Target, an XRE family transcriptional regulator: MEVKVRLVKLNKTQKWLIEEVKKLLPETYLDTSNLYKIMTGEIKSNKIEAAINEVLDINYTQNSENVNS

Starting binder, a nanobody numbered sequentially along its chain: QVQLQESGGGLVQPGGSLRLSCAASGRTSSRYTSGWFRQAPGKGREFVASIASPDDIEDYTDSVKGRFTISRDNAKNTMYLQMNNLKPEDTATYYCARYDSSRPSRDEEEYDHWGQGTQVTVSS

Here is the predicted structure of the unmutated complex.
């Protein structure tokens, strides 16, 4: 759920997210199907979830209007 | 060519915990799924949990989510199932299984290699 909201706020797609995660995890077999299952909680991967958060955190901090800067 | 051996079963009171181990021997692909299935007397064998390499994708049947945790230790070539808050309905023979794919599956027909089973009994 949070991933969907963060993608909308970044104006990015799930396909984009998969490609960015593959840059961090070149051996990954992440695809649209298992990304959907991770996002709904049907399956879990600490490794994939950490990579997703790293991708999204990097992009949230770029050109951010966050007052804490 | 992979051989699997379960251990760690036993008798435990409701609310108790057990940790099952599945030791693998033989050469394996870096791309594999390992899982736990269980069979209660008079019932079919059912999926419990799986973990798929290399992404460590964990999958759990609904009745064990939040209570059971699957993990692996690559150095020991061993998979574990930590079972907490055990209930009488968890009583079964637990089998570990494996197949050479990074794509997880709950379908027992996908699994090529099976252990012999370890008994878990949850009773007062």
């Amino acid at each position: 759920m949070e991933v969907k909201v963060r993608l909308v706020k970044l104006n990015k797609t799930q396909k984009w997210l998969i490609e960015e995660v593959k840059k961090l995890l070149p051996e990954t077999y992440l695809d649209t199907s298992n990304l959907y299952k991770i996002m709904t909680g049907e399956i879990k991967s600490n490794k994939i979830e950490a990579a997703i958060n790293e991708v999204l955190d990097i992009n949230y901090t770029q050109n951010s209007e966050n007052v804490n800067s | 060519q992979v051989q699997l051996q379960e251990s760690g079963g036993g008798l435990v009171q409701p609310g108790g915990s057990l940790r099952l181990s599945c030791a693998a021997s033989g050469r394996t692909s870096s791309r594999y799924t390992s899982g736990w299935f269980r069979q209660a007397p008079g019932k079919g064998r059912e999926f419990v949990a799986s973990i798929a390499s290399p992404d460590d994708i964990e999958d759990y049947t609904d009745s064990v989510k939040g209570r059971f945790t699957i993990s692996r230790d690559n150095a020991k070539n061993t998979m574990y199932l930590q079972m907490n808050n055990l209930k009488p309905e968890d009583t079964a023979t637990y089998y570990c299984a494996r197949y050479d794919s990074s794509r997880p599956s709950r379908d027992e027909e996908e699994y090529d290699h099976w252990g012999q089973g370890t008994q878990v009994t949850v009773s007062s």

The site combines target loop residues E27 to D31 and G41 to S45 with helical residues N34, I38, K47 and I48. The binder meets it through CDR2, with additions from CDR1 and CDR3. All structures and effects here are computed, from an assessment of the modelled interface, rather than measured. Each trial makes replacements in the template, the best binder so far, and is compared with it. The template changes only where stated.

What does I57F do in the binder's CDR2?

Prediction: The variant is predicted to bind more tightly and becomes the template. Isoleucine touches only target I43, whereas phenylalanine also reaches N34, I38, S45 and I48. The ring probably fills a largely hydrophobic patch, outweighing a new close approach between the positive charges of binder R72 and target K47.

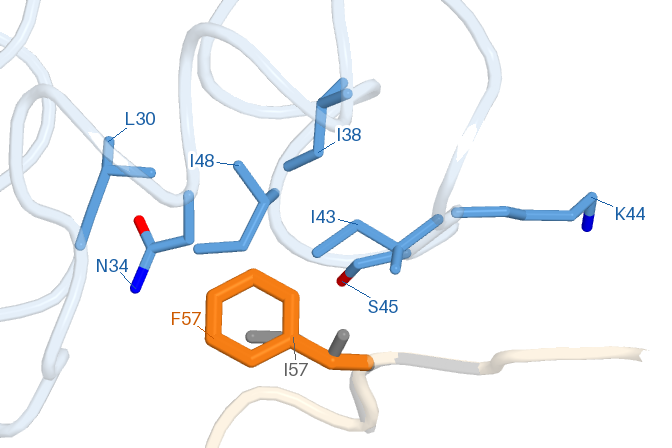
I57F near target N34, I38, I43 and I48, with the old side chain gray, the new one orange and target residues blue. Dashes in these pictures mark polar contacts in a single prediction; the description keeps to bonds found in a majority of the models.

How does P54W fare in the same loop?

Prediction: It is expected to reduce affinity sharply. Proline rests against target Y29, and its backbone hydrogen bonds to target K47. Tryptophan yields no reliable bound structure, perhaps because it is too bulky or frees a backbone that proline restrains.

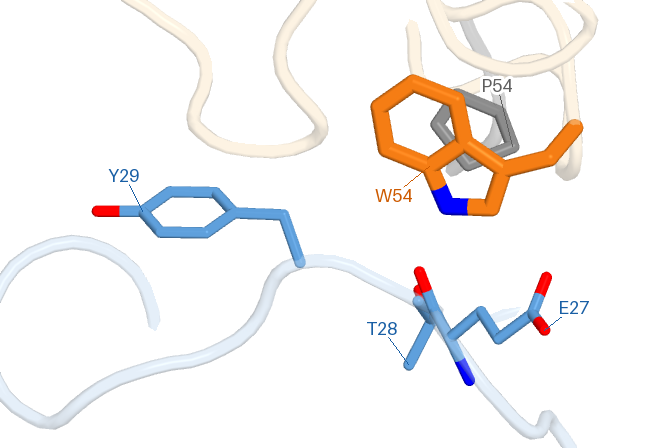
P54W with target E27, T28 and Y29.

What follows from R31P+R103Y, in CDR1 and CDR3?

Prediction: The pair is predicted to bind better, and both replacements enter the template. Binder P31 keeps arginine's contact with target Y29 but gives up the hydrogen bond. Binder R103 only grazes Y29, while Y103 lies against target N34, K37 and I43 and hydrogen bonds to K37. A salt bridge from binder D56 to target K47 is lost. This trial cannot divide the credit between the replacements.

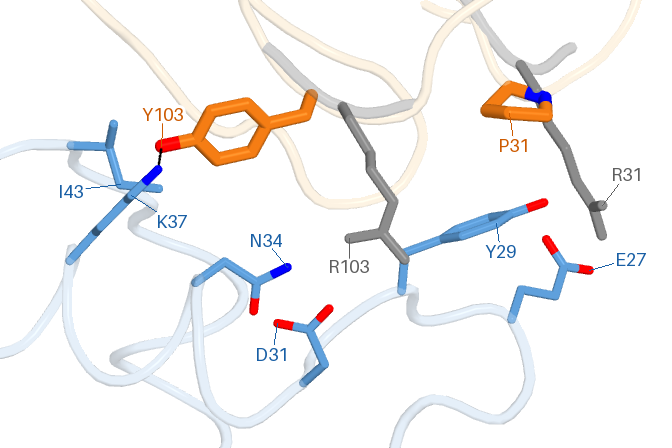
R31P+R103Y with target Y29, N34, K37 and I43.

What is the effect of D55E in CDR2?

Prediction: It is computed to be highly unfavorable. Aspartate hydrogen bonds to target T28 and the backbone of Y29, contacts T28 and I48, and bonds through its own backbone to S45. Glutamate keeps the charge, yet the complex cannot be modelled with confidence. Its extra carbon may push the carboxylate out of register.

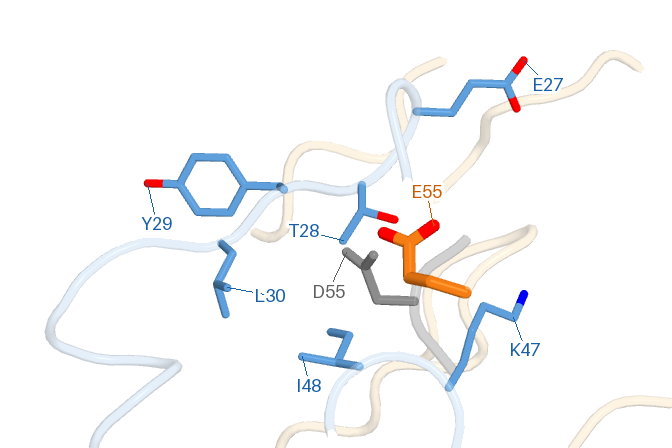
D55E with target T28, Y29 and I48.

How does Y103I in CDR3 compare with the template?

Prediction: It is predicted to bind more weakly. Tyrosine's contacts with target N34, K37 and I43, including the hydrogen bond to K37, dwindle to a faint touch on N34. Short, branched isoleucine has no polar tip and apparently lacks the reach.

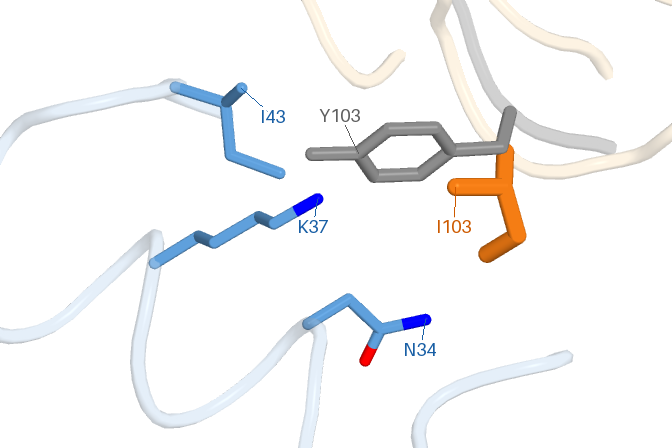
Y103I with target N34, K37 and I43.

What does P54W do now that the binder carries P31 and Y103?

Prediction: It is again strongly disfavored by the calculation. The template has proline's contact with target Y29 and backbone bond to K47, while the variant has no dependable placement. The difficulty therefore seems local to binder position 54.

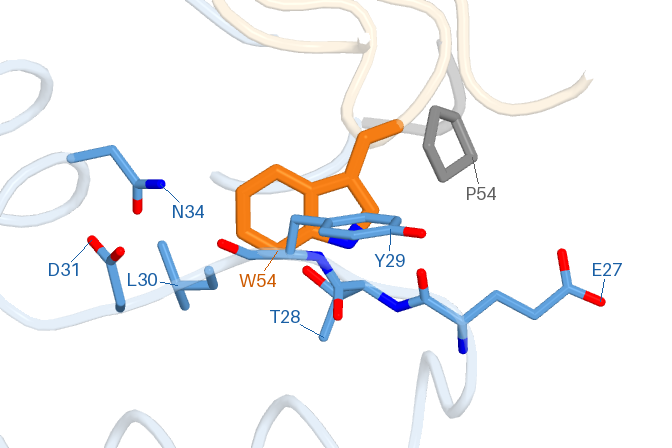
P54W with target E27, T28 and Y29.

What happens when F57I restores the starting residue in CDR2?

Prediction: The variant is predicted to bind worse. The ring's broad footprint shrinks to target I43 alone, and binder Y103 loses target N34 and K37. Binder D56 regains its salt bridge to target K47, but this does not compensate. The phenylalanine may both cover the target and help seat CDR3.

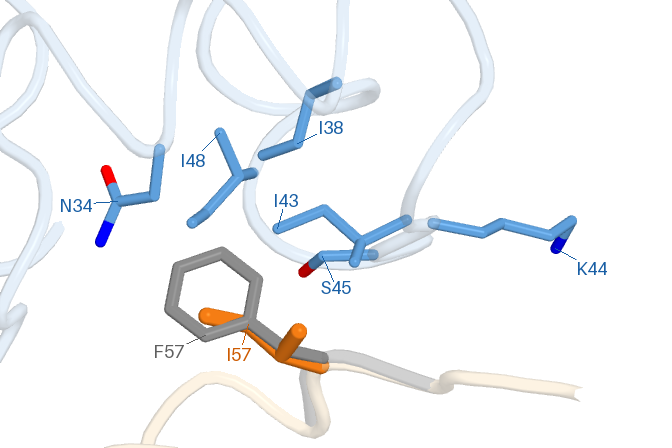
F57I with target N34, I38, I43 and I48.

What comes of D56E, next door in CDR2?

Prediction: A large reduction in affinity is expected. Aspartate only brushes target K44, S45 and K47, yet glutamate leaves the binding geometry uncertain. Such light contacts do not explain the result, though an effect on the loop's shape is possible.

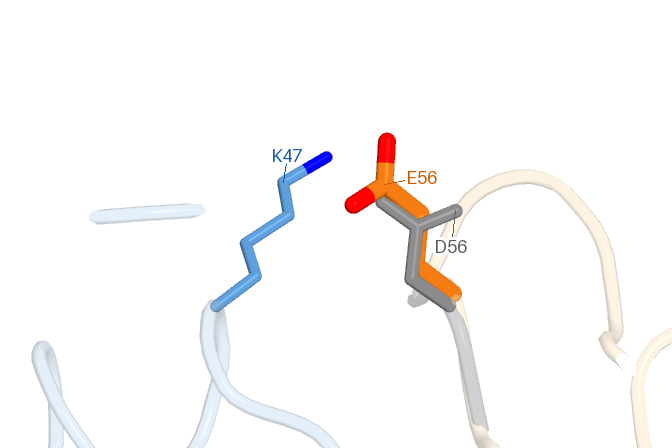
D56E with target K47.

How does the binder respond to S102Y in CDR3?

Prediction: It is predicted to bind much more weakly. Like serine, tyrosine contacts target Y29, and it adds a hydrogen bond to N34. However, binder F57 loses target I48, and binder Y103 loses both its contact and its hydrogen bond with target K37. The added bulk seems to displace its neighbors at a cost greater than the new bond repays.

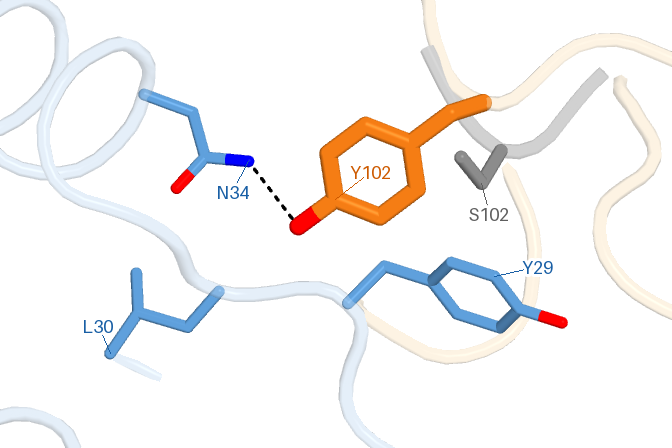
S102Y with target Y29, L30 and N34.

What does the charge reversal E58K do in CDR2?

Prediction: It is computed to be very unfavorable, with no trustworthy complex. Binder E58 forms a backbone-to-backbone hydrogen bond with target K44. Lysine could in principle keep that bond, so the likelier trouble is a positive side chain beside a positive target residue.

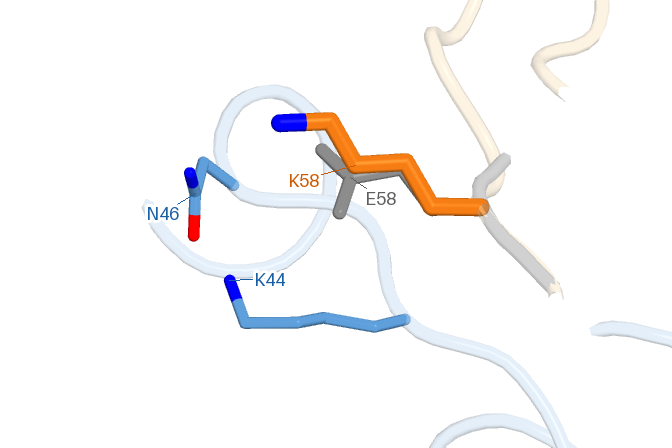
E58K with target K44 and N46.

What is the outcome of S102W in CDR3?

Prediction: The variant is predicted to bind far worse. Serine fits against target Y29, but with tryptophan the model finds no convincing arrangement. As with tyrosine, the ring probably needs more room than this position offers.

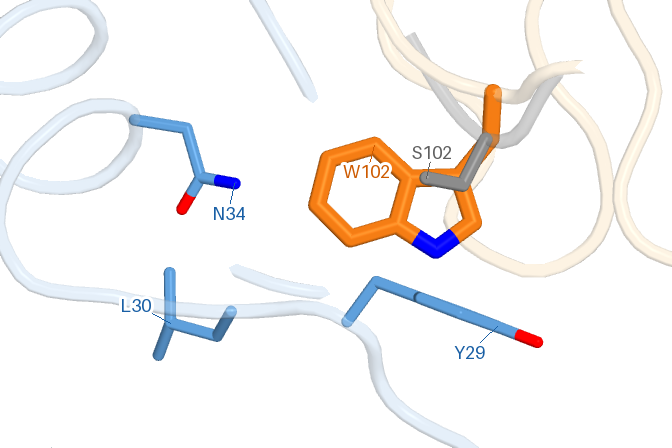
S102W with target Y29, L30 and N34.

What happens when D55G removes a CDR2 side chain?

Prediction: The calculation strongly disfavors it and cannot place the binder reliably. Glycine has no carboxylate to offer target T28 or the Y29 backbone, and no side chain to lay against I48. Avoiding bulk is apparently not enough at this position.

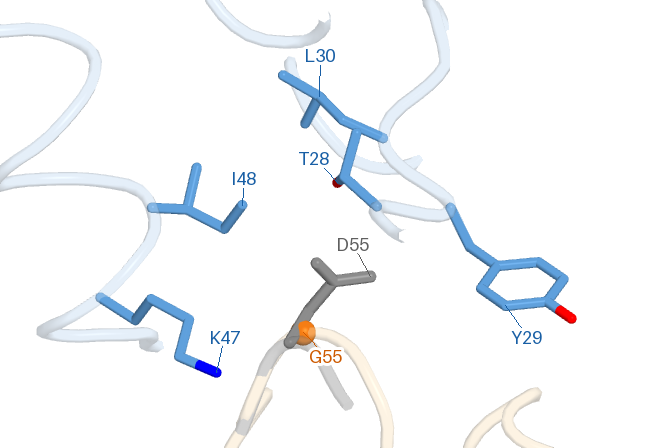
D55G with target T28, Y29 and I48.

How does D55Q fare at the same position?

Prediction: It is expected to reduce affinity greatly, and the bound structure is again unresolved. Glutamine can form hydrogen bonds, but it is longer than aspartate and neutral. Together with glutamate and glycine, it suggests that target T28 and the Y29 backbone call for a short, precisely placed acceptor.

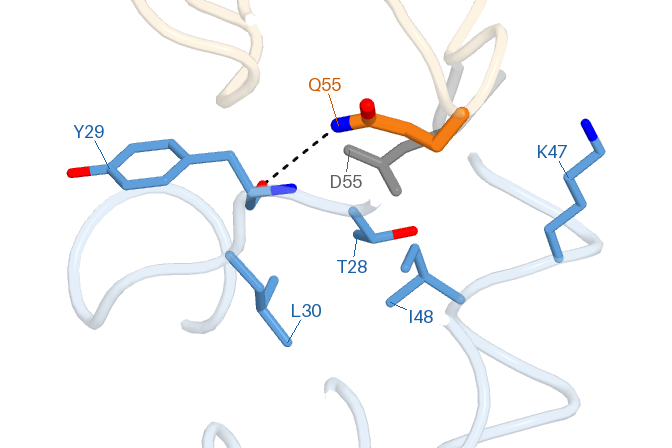
D55Q with target T28, Y29 and I48.

What does S102R do in CDR3?

Prediction: Much weaker binding is predicted. Serine's contact with target Y29 gives way to a complex too uncertain to interpret. Arginine is flexible and charged, unlike tyrosine and tryptophan, so large size looks like their shared problem.

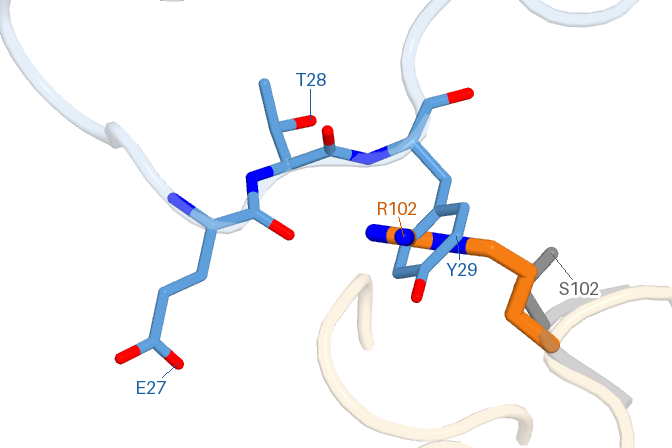
S102R with target E27, T28 and Y29.

What is the combined effect of F57N+E58Y in CDR2?

Prediction: The pair is computed to be highly unfavorable and gives no credible binding mode. Asparagine substitutes a small polar group for the ring that covers target I38, I43 and I48, while tyrosine removes the negative charge near target K44. Either replacement could be responsible, or both.

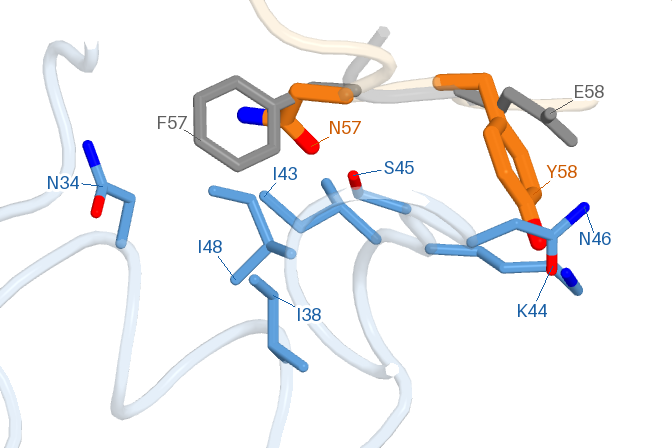
F57N+E58Y with target I38, I43, K44 and I48.

How does P54Q compare in CDR2?

Prediction: It is predicted to bind far worse. No firm model emerges to show whether the contacts with target Y29 and K47 survive. Glutamine is slimmer than tryptophan and fares similarly, which suggests that proline's compact ring or its hold on the backbone matters.

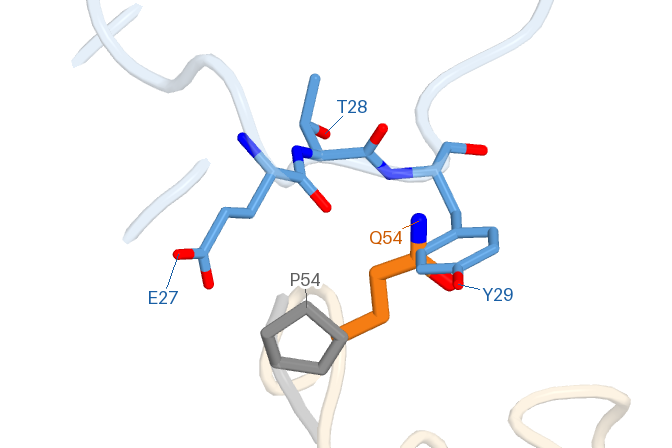
P54Q with target E27, T28 and Y29.

What follows from S102G in CDR3?

Prediction: It is expected to enhance affinity and joins the template. Glycine has less contact with target Y29 than serine does, but its neighbors rearrange. Binder F57 gains target L30, and binder Y103 settles against Y29, giving up N34 and the hydrogen bond to K37. Binder R72 also no longer sits close to the like charge of target K47. Removing the side chain probably gives the loops room to fit more snugly.

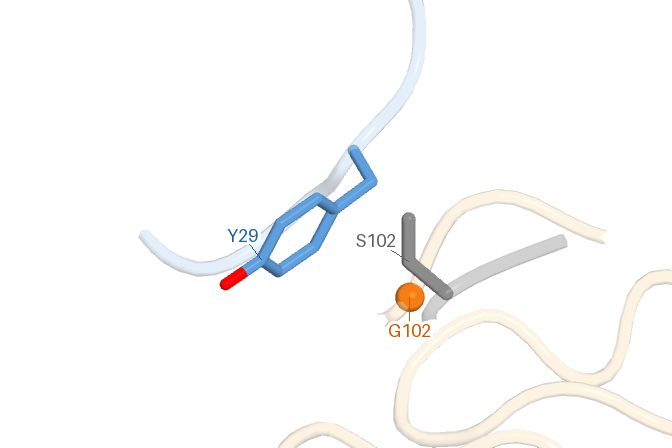
S102G with target Y29.

What does F57E+G102P do across CDR2 and CDR3?

Prediction: The combination is heavily disfavored by the calculation, with no well-defined complex. Glutamate brings a charge to where phenylalanine meets target L30, I38, I43 and I48, and proline stiffens the backbone where glycine skims target Y29. Both are plausible liabilities, but neither is tested alone.

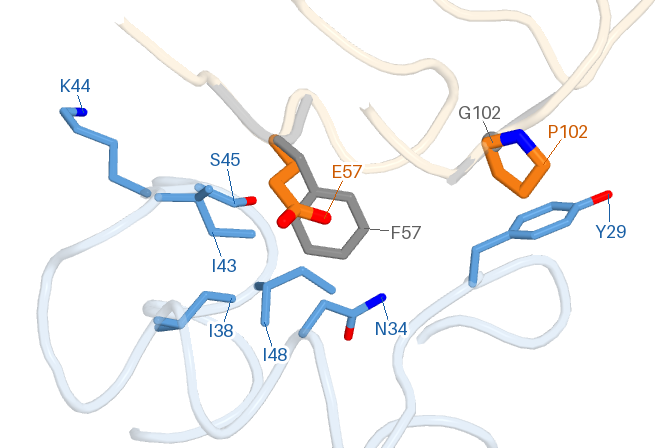
F57E+G102P with target Y29, I38, I43 and I48.

How does Y103K fare in CDR3?

Prediction: It is predicted to bind about as well as the template, which keeps its tyrosine. Contact with target Y29 is exchanged for a salt bridge to target D31. The two interactions appear to be of similar worth in this glycine-containing loop.

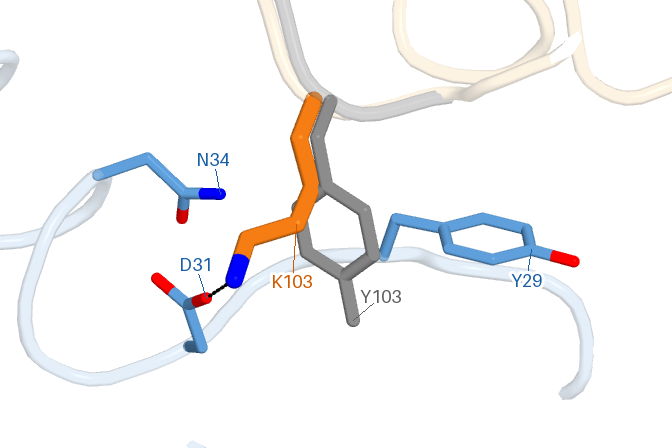
Y103K with target Y29, D31 and N34.

The best design overall carries R31P+I57F+S102G+R103Y. It has a confidently modelled interface and is predicted to bind much more tightly than the starting binder.

Final sequence: QVQLQESGGGLVQPGGSLRLSCAASGRTSSPYTSGWFRQAPGKGREFVASIASPDDFEDYTDSVKGRFTISRDNAKNTMYLQMNNLKPEDTATYYCARYDSGYPSRDEEEYDHWGQGTQVTVSS

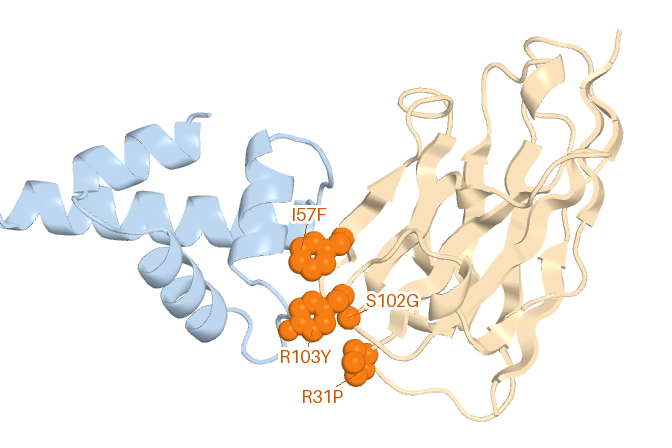
The final complex, with the target pale blue, the binder pale orange and side chains that differ from the start as orange spheres.

The predictions favor a binder anchored by CDR2. Position 57 wants a hydrophobic ring such as phenylalanine to span target Y29, L30, N34, I38, I43, S45 and I48. Position 55 wants aspartate, hydrogen bonded to target T28 and the Y29 backbone, and position 54 wants proline against target E27 and Y29. Binder E58 pairs its backbone with target K44, and binder D59, never varied, rests on target I43.

In CDR3, the calculations prefer glycine at 102, followed by a residue with reach at 103: tyrosine against target Y29 or, about equally, lysine paired with target D31. Binder P31 also contacts Y29, although its own benefit is not isolated.

The predictions argue against bulk at binder position 102, isoleucine at 57 or 103, lysine at 58 and loss of proline at 54. They also warn against lengthening the aspartate at 55 or 56, even when the charge is preserved.